# An antibody against a helix and strand surface of a DUF4286 protein

The surface covered by this antibody was a patch of helix beside an exposed strand, flanked by acidic loops. It belonged to a DUF4286 family protein from Flavobacteriales, possibly a single domain of it.

Target: MAILSITFHTEEHKINDWNSFLEEELLEIIKNFSRKYIISEVESEMLSEGKNTNVLLFFDNQSDRIYFLENELPHISNKIFDKFSESVLIFNTFLNKIESNI

Starting antibody Fv: VH: EVKLVESGGGLVQPGGSLKLSCATSGFTSRRLLLYWVRQNSEKRLEWVAFILLIMGKIFYADIVKGRFTISRDNAKNTLYLQMSRLKSEDTAMYYCTRAILLFFLGDNPVSKITDWGQGTLVTVSA VL: DIQMTQTTSSLSASLGDRVTISCRASQDIIKLLNWYQQKPDGTVKLLIFYAKELESGVPSRFSGSGSGTDYSLTISNLEQEDIATYFCQQIFSISSTFGGGTKLEIL

This is the structural model for those sequences.
């Protein structure tokens, strides 16, 4: 199982706009991928301001994850750039499962 | 209007030093990378150094690490490249560039260079 | 570092032609690739990012394609202003690298 971790860092003054975007647009985009996912608000004492939203996407194999990064992520990135420009940063991390009980 | 104007190039002997400047204007976003990119006489392009503005992080190409220092004066909107212990292979046209941050892949600030200055020529010759 | 190879260093074509410029990476770069145009006067312009996404203001006769290690820039219906050198750039690693360039001349 391959995992893509996507973290969206939103500047403080855009949090309300981001929450609306998440609810109205991003959730629907993610649901249409027909993949297992977890969307979470990040809790961190190191976060001085703003908000981090995390999306974990689960793939059967690394090739499917690469396909998503090549073909779907650019569309999401462009849509976020068009609406938020510098106010939302996107961090992508490849995770490979070691062990889980879920 | 994005504007990038390089200066400070010239002829220098091997082992010498030069400081390049780039006057920047027309952008206020911190979702940017400011790069020095060079082009040699064979027309090969090589990145030299960049600053990721949102985090203040600085990166150097291995071939210049320890010899070159990139810095920025925010009050003057000026990017600098201090070059030391220059070698003949450092001879190139040096471009100041602005890149838009697209996303991070791990520690990599993935970007596209949207604006290039006119360049300043550095010639390292005995 | 990831090596980017443009095996064709120069190319001649006629106005109205379709040309394809190739770029090969030494490893899979998952379409994290940009294309740049350098005019004879030295000015540089971004054409394509993410291997296939057209930069705003770039004519639609430019297109990008490819995946894995093999990428292409296609110029359809060549115009006089397309006289330039074309460079690919991988952006998969922090140490990004450029291809050696392909100079396009119009007969």
């Amino acid at each position: 199982m391959a995992i893509l971790s996507i973290t969206f860092h939103t500047e403080e003054h855009k949090i309300n706009d981001w929450n609306s975007f998440l609810e109205e647009e991003l959730l629907e985009i993610i649901k249409n991928f027909s993949r297992k996912y977890i969307i979470s608000e990040v809790e961190s004492e190191m976060l001085s301001e703003g908000k981090n939203t995390n999306v974990l996407l689960f793939f059967d194999n690394q090739s499917d994850r690469i396909y998503f990064l090549e073909n779907e992520l650019p569309h999401i990135s462009n849509k976020i750039f068009d609406k938020f420009s510098e106010s939302v940063l996107i961090f992508n991390t490849f995770l490979n499962k070691i062990e889980s009980n879920i | 209007e994005v504007k990038l104007v390089e200066s400070g190039g010239g002829l220098v002997q091997p082992g010498g030093s030069l400081k390049l400047s780039c006057a920047t204007s027309g952008f206020t976003s911190r979702r940017l990378l400011l790069y020095w990119v060079r082009q040699n006489s064979e027309k090969r392009l090589e990145w030299v150094a960049f600053i990721l503005l949102i985090m203040g992080k600085i990166f150097y190409a291995d071939i210049v690490k320890g010899r070159f220092t990139i810095s920025r004066d925010n009050a003057k909107n000026t990017l600098y490249l201090q070059m030391s212990r220059l070698k003949s292979e450092d001879t190139a046209m040096y471009y100041c560039t602005r890149a838009i941050l697209l996303f991070f892949l791990g520690d990599n600030p993935v970007s596209k260079i949207t604006d290039w200055g006119q360049g300043t020529l550095v010639t390292v010759s005995a | 570092d990831i090596q980017m190879t443009q095996t064709t260093s120069s190319l001649s074509a006629s106005l109205g032609d379709r040309v394809t410029i190739s770029c090969r990476a030494s490893q899979d770069i998952i379409k994290l690739l940009n294309w740049y145009q350098q005019k004879p006067d030295g000015t540089v312009k971004l054409l394509i990012f993410y291997a296939k996404e057209l930069e705003s203001g770039v004519p639609s006769r430019f297109s990008g394609s490819g995946s894995g290690t093999d990428y292409s820039l296609t110029i359809s219906n060549l115009e006089q202003e397309d006289i330039a050198t074309y460079f690919c750039q991988q952006i998969f690693s922090i140490s990004s690298t450029f291809g050696g360039g392909t100079k396009l001349e119009i007969l």

Every structure and outcome was computed, with nothing measured in a lab. HC and LC mark the antibody's heavy and light chains, each numbered sequentially, and unprefixed residues belong to the target.

At the start, CDR-H3 ran along the strand from Ile90 to Phe94, CDR-H1 lay near Glu86, and the light chain covered the helical region. Each candidate was made from the incumbent, the best design so far, and compared with it.

## 1. HC F103Q

With HC F103Q, predicted affinity was far lower. HC Phe103, in CDR-H3, had packed against Ile90, and the glutamine version could not be placed reliably on the target. A polar amide was probably a poor substitute for a ring on this hydrophobic surface.

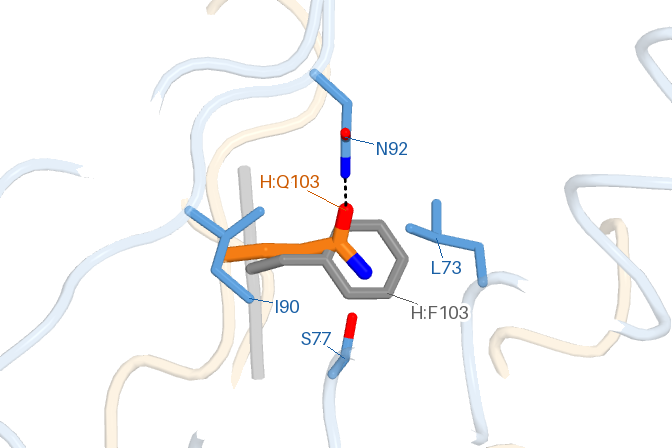
HC F103Q, with the old side chain in gray, the new one in orange, and target Leu73, Ser77, Ile90 and Asn92 in blue. Here and below, any dashes link polar atoms that lie close in one sampled model; the text counts only contacts that most of the models share.

## 2. HC L102P

Next door, HC L102P was predicted to diminish binding sharply. The leucine had only grazed Ser77, and proline grazed Ser77 and Ile90. Farther off, HC Arg31 left Phe81 and Ser85 for a salt bridge with Glu11. Proline restricts the backbone, so it may have strained CDR-H3 just before the stretch that paired with the strand.

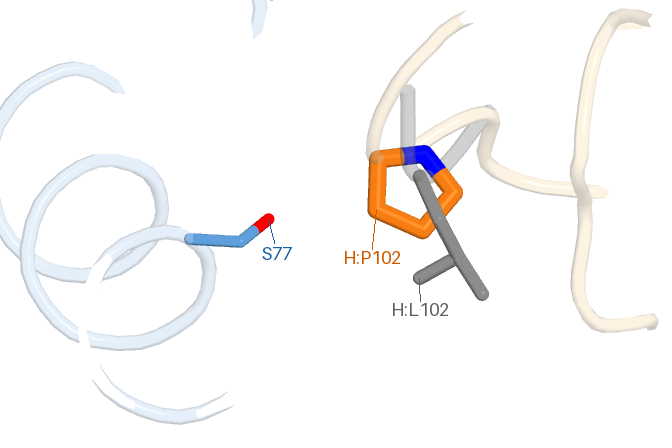
HC L102P beside Ser77.

## 3. HC R31N

The CDR-H1 mutation HC R31N was expected to hurt. Arginine had stretched across Phe81, Ser85, Glu86 and Leu89, hydrogen bonding to the Ser85 backbone. Asparagine bonded to the Glu86 backbone but reached only Glu86 and Leu89, and LC Tyr50 lost its hydrogen bond to Ser77. This acidic corner seemed to prefer length and positive charge.

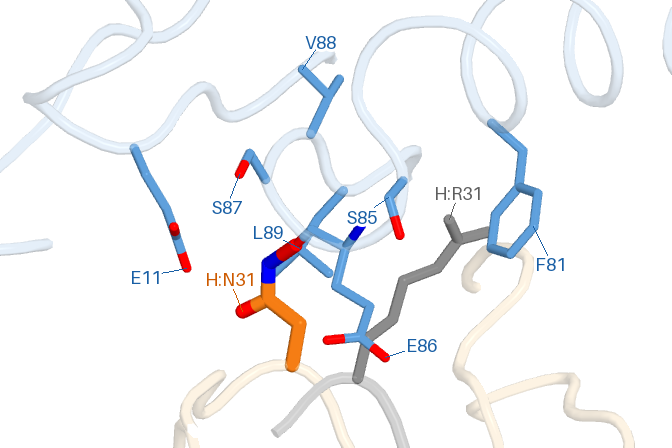
HC R31N near Glu11, Phe81, Ser85, Glu86 and Leu89.

## 4. LC E53M

The candidate carrying LC E53M, in CDR-L2, was predicted to bind more tightly. Glutamate had scarcely met His75 and Asn78, whereas methionine packed against both and against Pro74. A flexible, nonpolar chain could plausibly lie on the helix without the cost of stripping water from a charge. This became the incumbent.

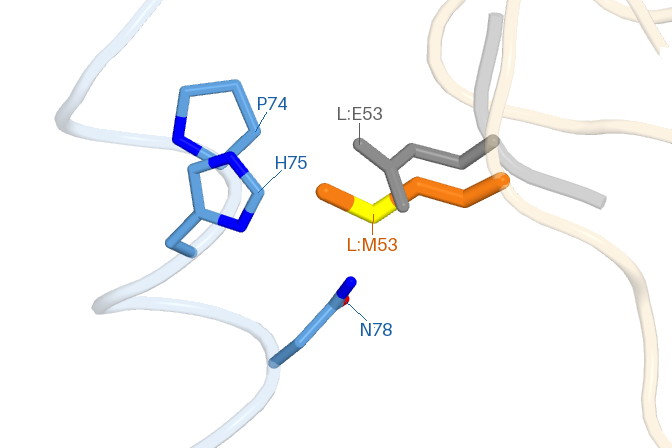
LC E53M with Pro74, His75 and Asn78.

## 5. LC I30N and LC K31D

Predicted affinity decreased steeply when LC I30N and LC K31D were combined in CDR-L1. The isoleucine had covered Ile66, Leu69 and Glu70, while the lysine had rested on Glu70 and hydrogen bonded to Asn71. No trustworthy complex emerged for the new pair. Lost hydrophobic cover and an added acid beside Glu70 were both plausible causes.

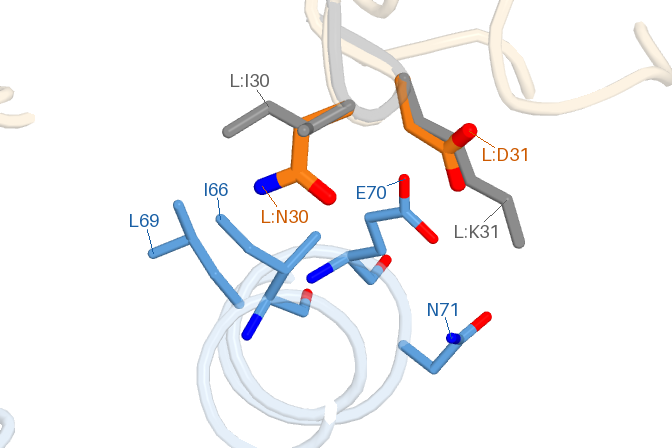
LC I30N and LC K31D, overlaid on the earlier design's pose, with Ile66, Leu69, Glu70 and Asn71.

## 6. HC I54V and HC F104L

Together, HC I54V and HC F104L were predicted to bind much more weakly. In CDR-H2, the shorter valine retained only a faint contact with Leu89. In CDR-H3, leucine still packed on Phe91 and paired with the Ile90 and Asn92 backbones, but lost a further hydrogen bond to Asn92. HC Leu105 also left Leu69. Either smaller side chain could have loosened the fit.

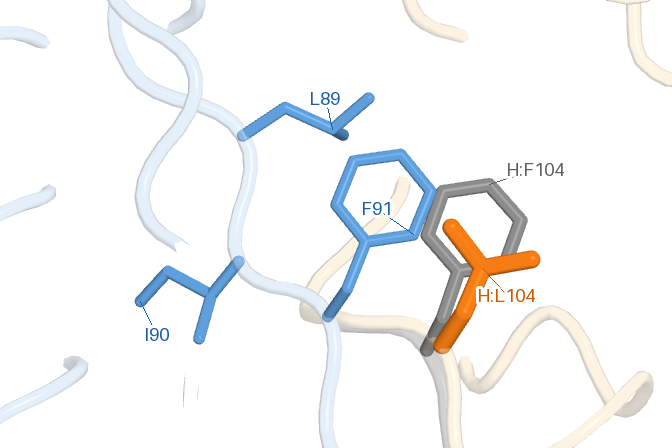
HC F104L against Leu89, Ile90 and Phe91.

## 7. HC L105I

HC L105I lowered predicted affinity. This CDR-H3 leucine had packed on Leu69 and Phe94, but isoleucine merely brushed Asn92 and Phe94. HC Phe103 gained contact with Ser77, while LC Ile30 lost Ile66. Since the two residues are isomers, shape probably mattered: isoleucine branches closer to the backbone.

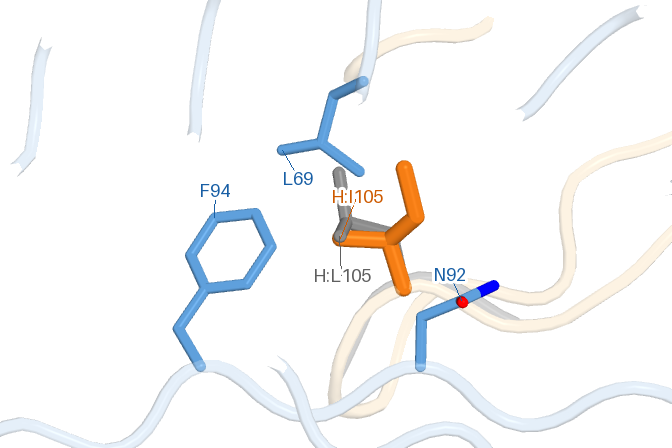
HC L105I among Leu69, Asn92 and Phe94.

## 8. HC F104L and LC F49G

Pairing HC F104L with the framework mutation LC F49G was expected to hurt badly. This time leucine kept all the contacts of HC Phe104. Glycine, however, gave up the packing of LC Phe49 on Asn78. LC Met53 lost Asn78 too, and HC Met55 left Phe91, although HC Phe103 gained Leu73. Removing the framework ring may have undermined the helix contact, but neither mutation was tested alone.

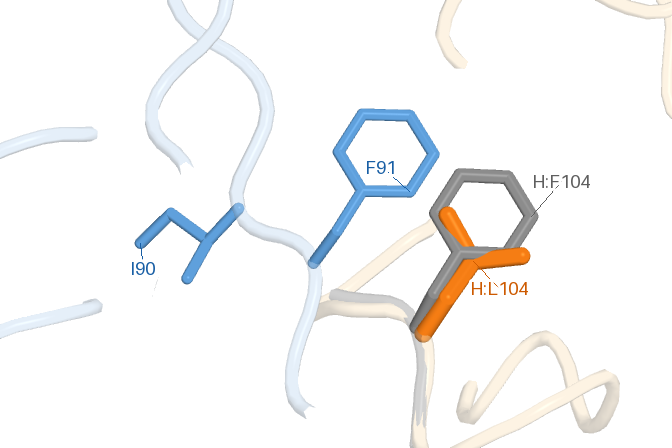
HC F104L beside Ile90 and Phe91.

## 9. LC E55Q

Predicted affinity decreased with LC E55Q, in CDR-L2. Neither side chain made lasting contact with the target. LC Tyr50 gained a hydrogen bond to the Leu69 backbone and HC Leu105 lost Leu69, but these shifts did not clearly explain the result.

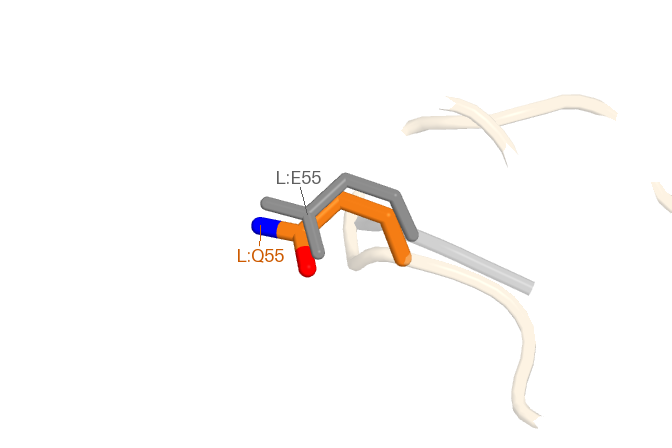
LC E55Q, with no target residue close enough to show.

## 10. LC M53N

The LC M53N candidate was predicted to bind more weakly. Methionine's packing on Pro74, His75 and Asn78 disappeared, with no stable contact in its place, and HC Leu105 left Leu69. Taken with the original glutamate, this suggested that the position needed both reach and nonpolar character.

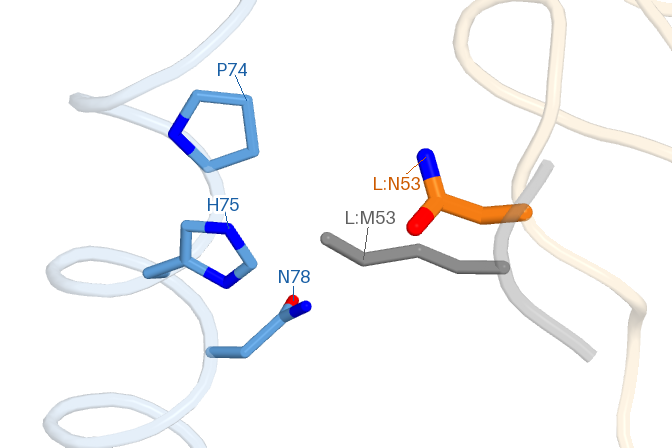
LC M53N facing Pro74, His75 and Asn78.

## 11. HC R31N

Tried on the incumbent containing LC Met53, HC R31N again diminished predicted binding. Arginine's hydrogen bonds to the Ser85 and Val88 backbones gave way to a bond to the Glu86 backbone, and packing on Ser85 was lost. New CDR-H3 contacts with Leu73, Glu86 and Leu89 apparently could not make up for the shorter, neutral side chain.

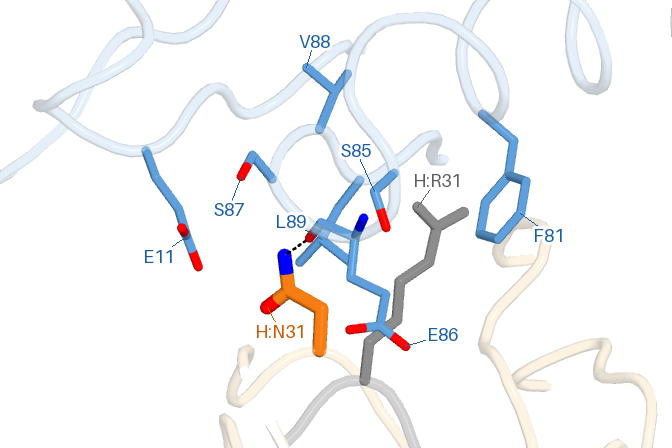
HC R31N with Glu11 and the stretch from Ser85 to Leu89.

## 12. HC R30D and HC G106A

Predicted affinity was lower for HC R30D with HC G106A. In CDR-H1, aspartate lost arginine's glancing contact with Glu86. In CDR-H3, alanine kept glycine's backbone hydrogen bond to Asn92, while HC Phe103 gained Leu73 and HC Leu105 lost Leu69. Charge reversal near Glu86 or a less flexible loop could each have been responsible.

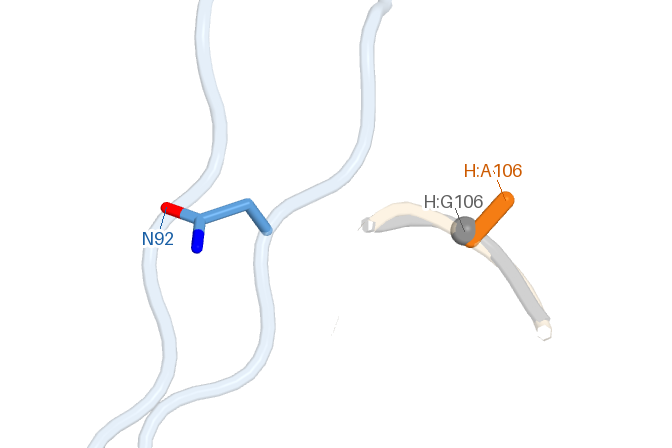
HC G106A next to Asn92.

## 13. HC R31K and LC S96P

The combination of HC R31K and LC S96P was predicted to boost binding. Lysine traded arginine's contacts with Ser85, Glu86, Val88 and Leu89 for packing and a salt bridge with Glu11. In CDR-H3, HC Arg98 formed a salt bridge with Glu86, the HC Leu102 backbone bonded to Ser77, and HC Phe103 reached Leu73.

LC position 96, in CDR-L3, made no steady target contact before or after, though proline may have stiffened its loop. Better charge pairing was a reasonable explanation, but the credit could not be divided. Both mutations entered the incumbent.

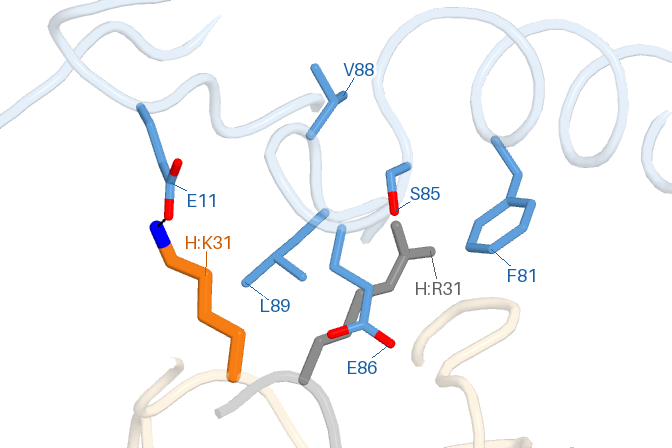
HC R31K with Glu11, Phe81, Ser85, Glu86, Val88 and Leu89.

## 14. HC G106F and LC Y50R

With HC G106F and LC Y50R, predicted affinity decreased greatly. Phenylalanine kept the backbone bond to Asn92 and added packing on Thr93 and Phe94. In CDR-L2, arginine stayed on Pro74 but lacked tyrosine's hydrogen bond to Ser77. The salt bridges to Glu11 and Glu86 both vanished, with HC Lys31 bonding to the Ser85 backbone instead. Either mutation may have shifted the antibody enough to outweigh the new packing.

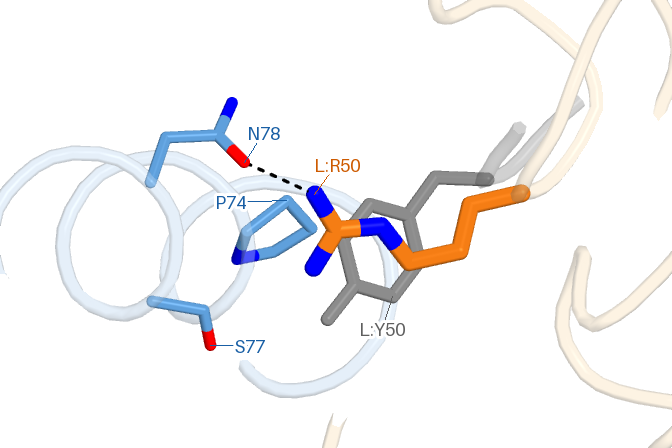
LC Y50R beside Pro74, Ser77 and Asn78.

## 15. HC L105N and HC G106S

A candidate with HC L105N and HC G106S was predicted to bind far more weakly. The leucine had covered Leu69 and Phe94, and the glycine had paired with the Asn92 backbone. The new pair yielded no dependable binding arrangement. Asparagine probably suited that nonpolar patch poorly, though serine may also have disturbed the loop.

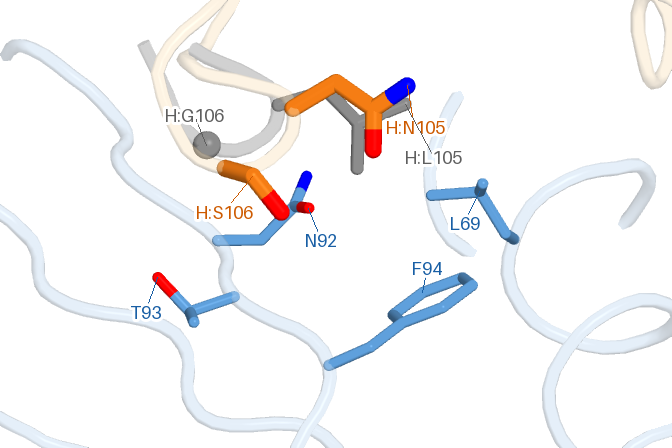
HC L105N and HC G106S near Leu69, Asn92, Thr93 and Phe94.

## 16. HC T28D

HC T28D, in CDR-H1, increased predicted affinity. Neither threonine nor aspartate engaged the target steadily, and the only contact change was that HC Lys31 stopped packing on Glu11 while keeping the salt bridge. The contacts left the gain unexplained. The mutation joined the incumbent.

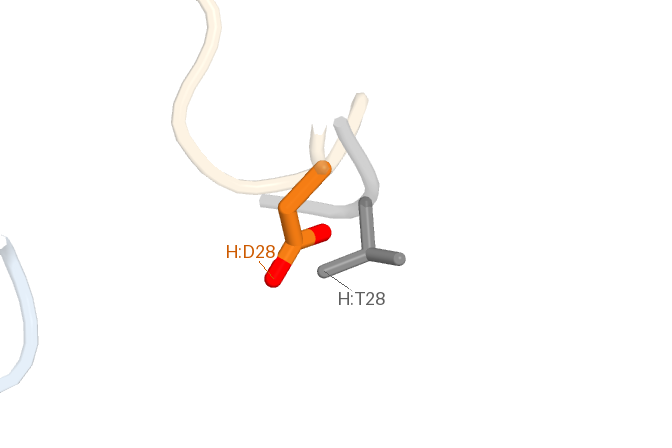
HC T28D, with no target residue near enough to draw.

## 17. HC K112V

HC K112V was expected to hurt considerably. This CDR-H3 position had no persistent target contact as either lysine or valine, so the contacts offered no explanation. Lysine may have supported the loop's shape or helped offset the target's negative charge.

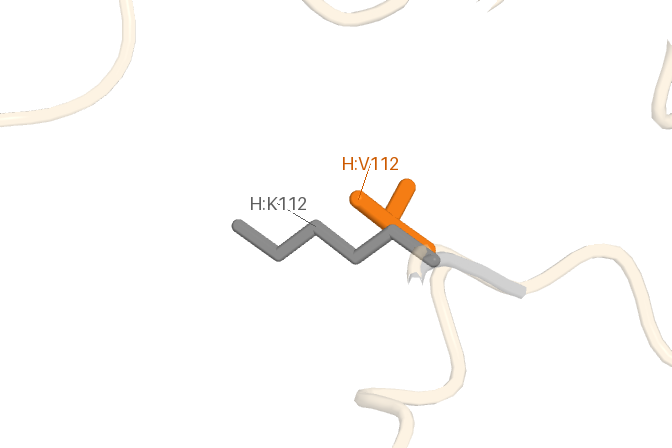
HC K112V, with no target residue within drawing distance.

## What this target wanted

The best design was candidate 16, carrying HC T28D, HC R31K, LC E53M and LC S96P. Its interface was modelled with confidence, and its predicted affinity was far higher than at the start.

Final sequence: VH: EVKLVESGGGLVQPGGSLKLSCATSGFDSRKLLLYWVRQNSEKRLEWVAFILLIMGKIFYADIVKGRFTISRDNAKNTLYLQMSRLKSEDTAMYYCTRAILLFFLGDNPVSKITDWGQGTLVTVSA VL: DIQMTQTTSSLSASLGDRVTISCRASQDIIKLLNWYQQKPDGTVKLLIFYAKMLESGVPSRFSGSGSGTDYSLTISNLEQEDIATYFCQQIFSISPTFGGGTKLEIL

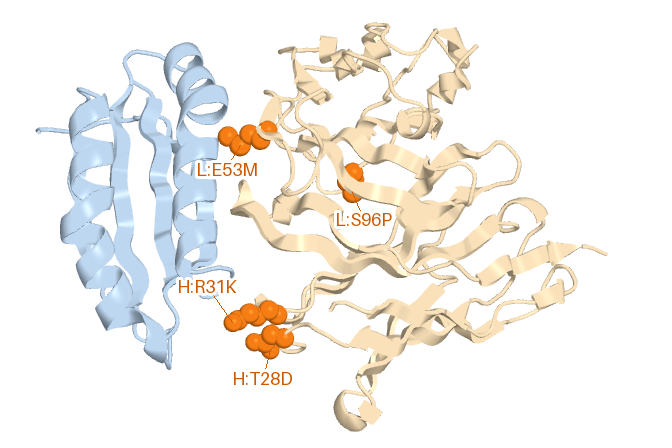
The final complex, with the target in pale blue, the antibody in pale orange and the mutated side chains as orange spheres.

Along the strand, the predictions favored backbone pairing from HC Phe104 and HC Gly106 to Ile90 and Asn92, surrounded by hydrophobic side chains. HC Phe103 covered Leu73 and Ile90, HC Phe104 met Phe91, HC Leu105 met Phe94, and HC Ile54 met Leu89.

On the helical side, they favored a long nonpolar residue at LC 53, against Pro74 and His75. The best design also kept LC Ile30 on Ile66 and Leu69, LC Lys31 by Glu70 and Asn71, and rings at LC 49 and 50, although these were only changed in pairs. At the acidic loops, long positive side chains fared best, with HC Lys31 reaching Glu11 and HC Arg98 reaching Glu86.

The predictions argued against polar replacements for the hydrophobic contacts, proline at HC 102, isoleucine at HC 105 and asparagine at HC 31. They also favored keeping HC Lys112 and LC Glu55, which mattered even without steadily touching the target.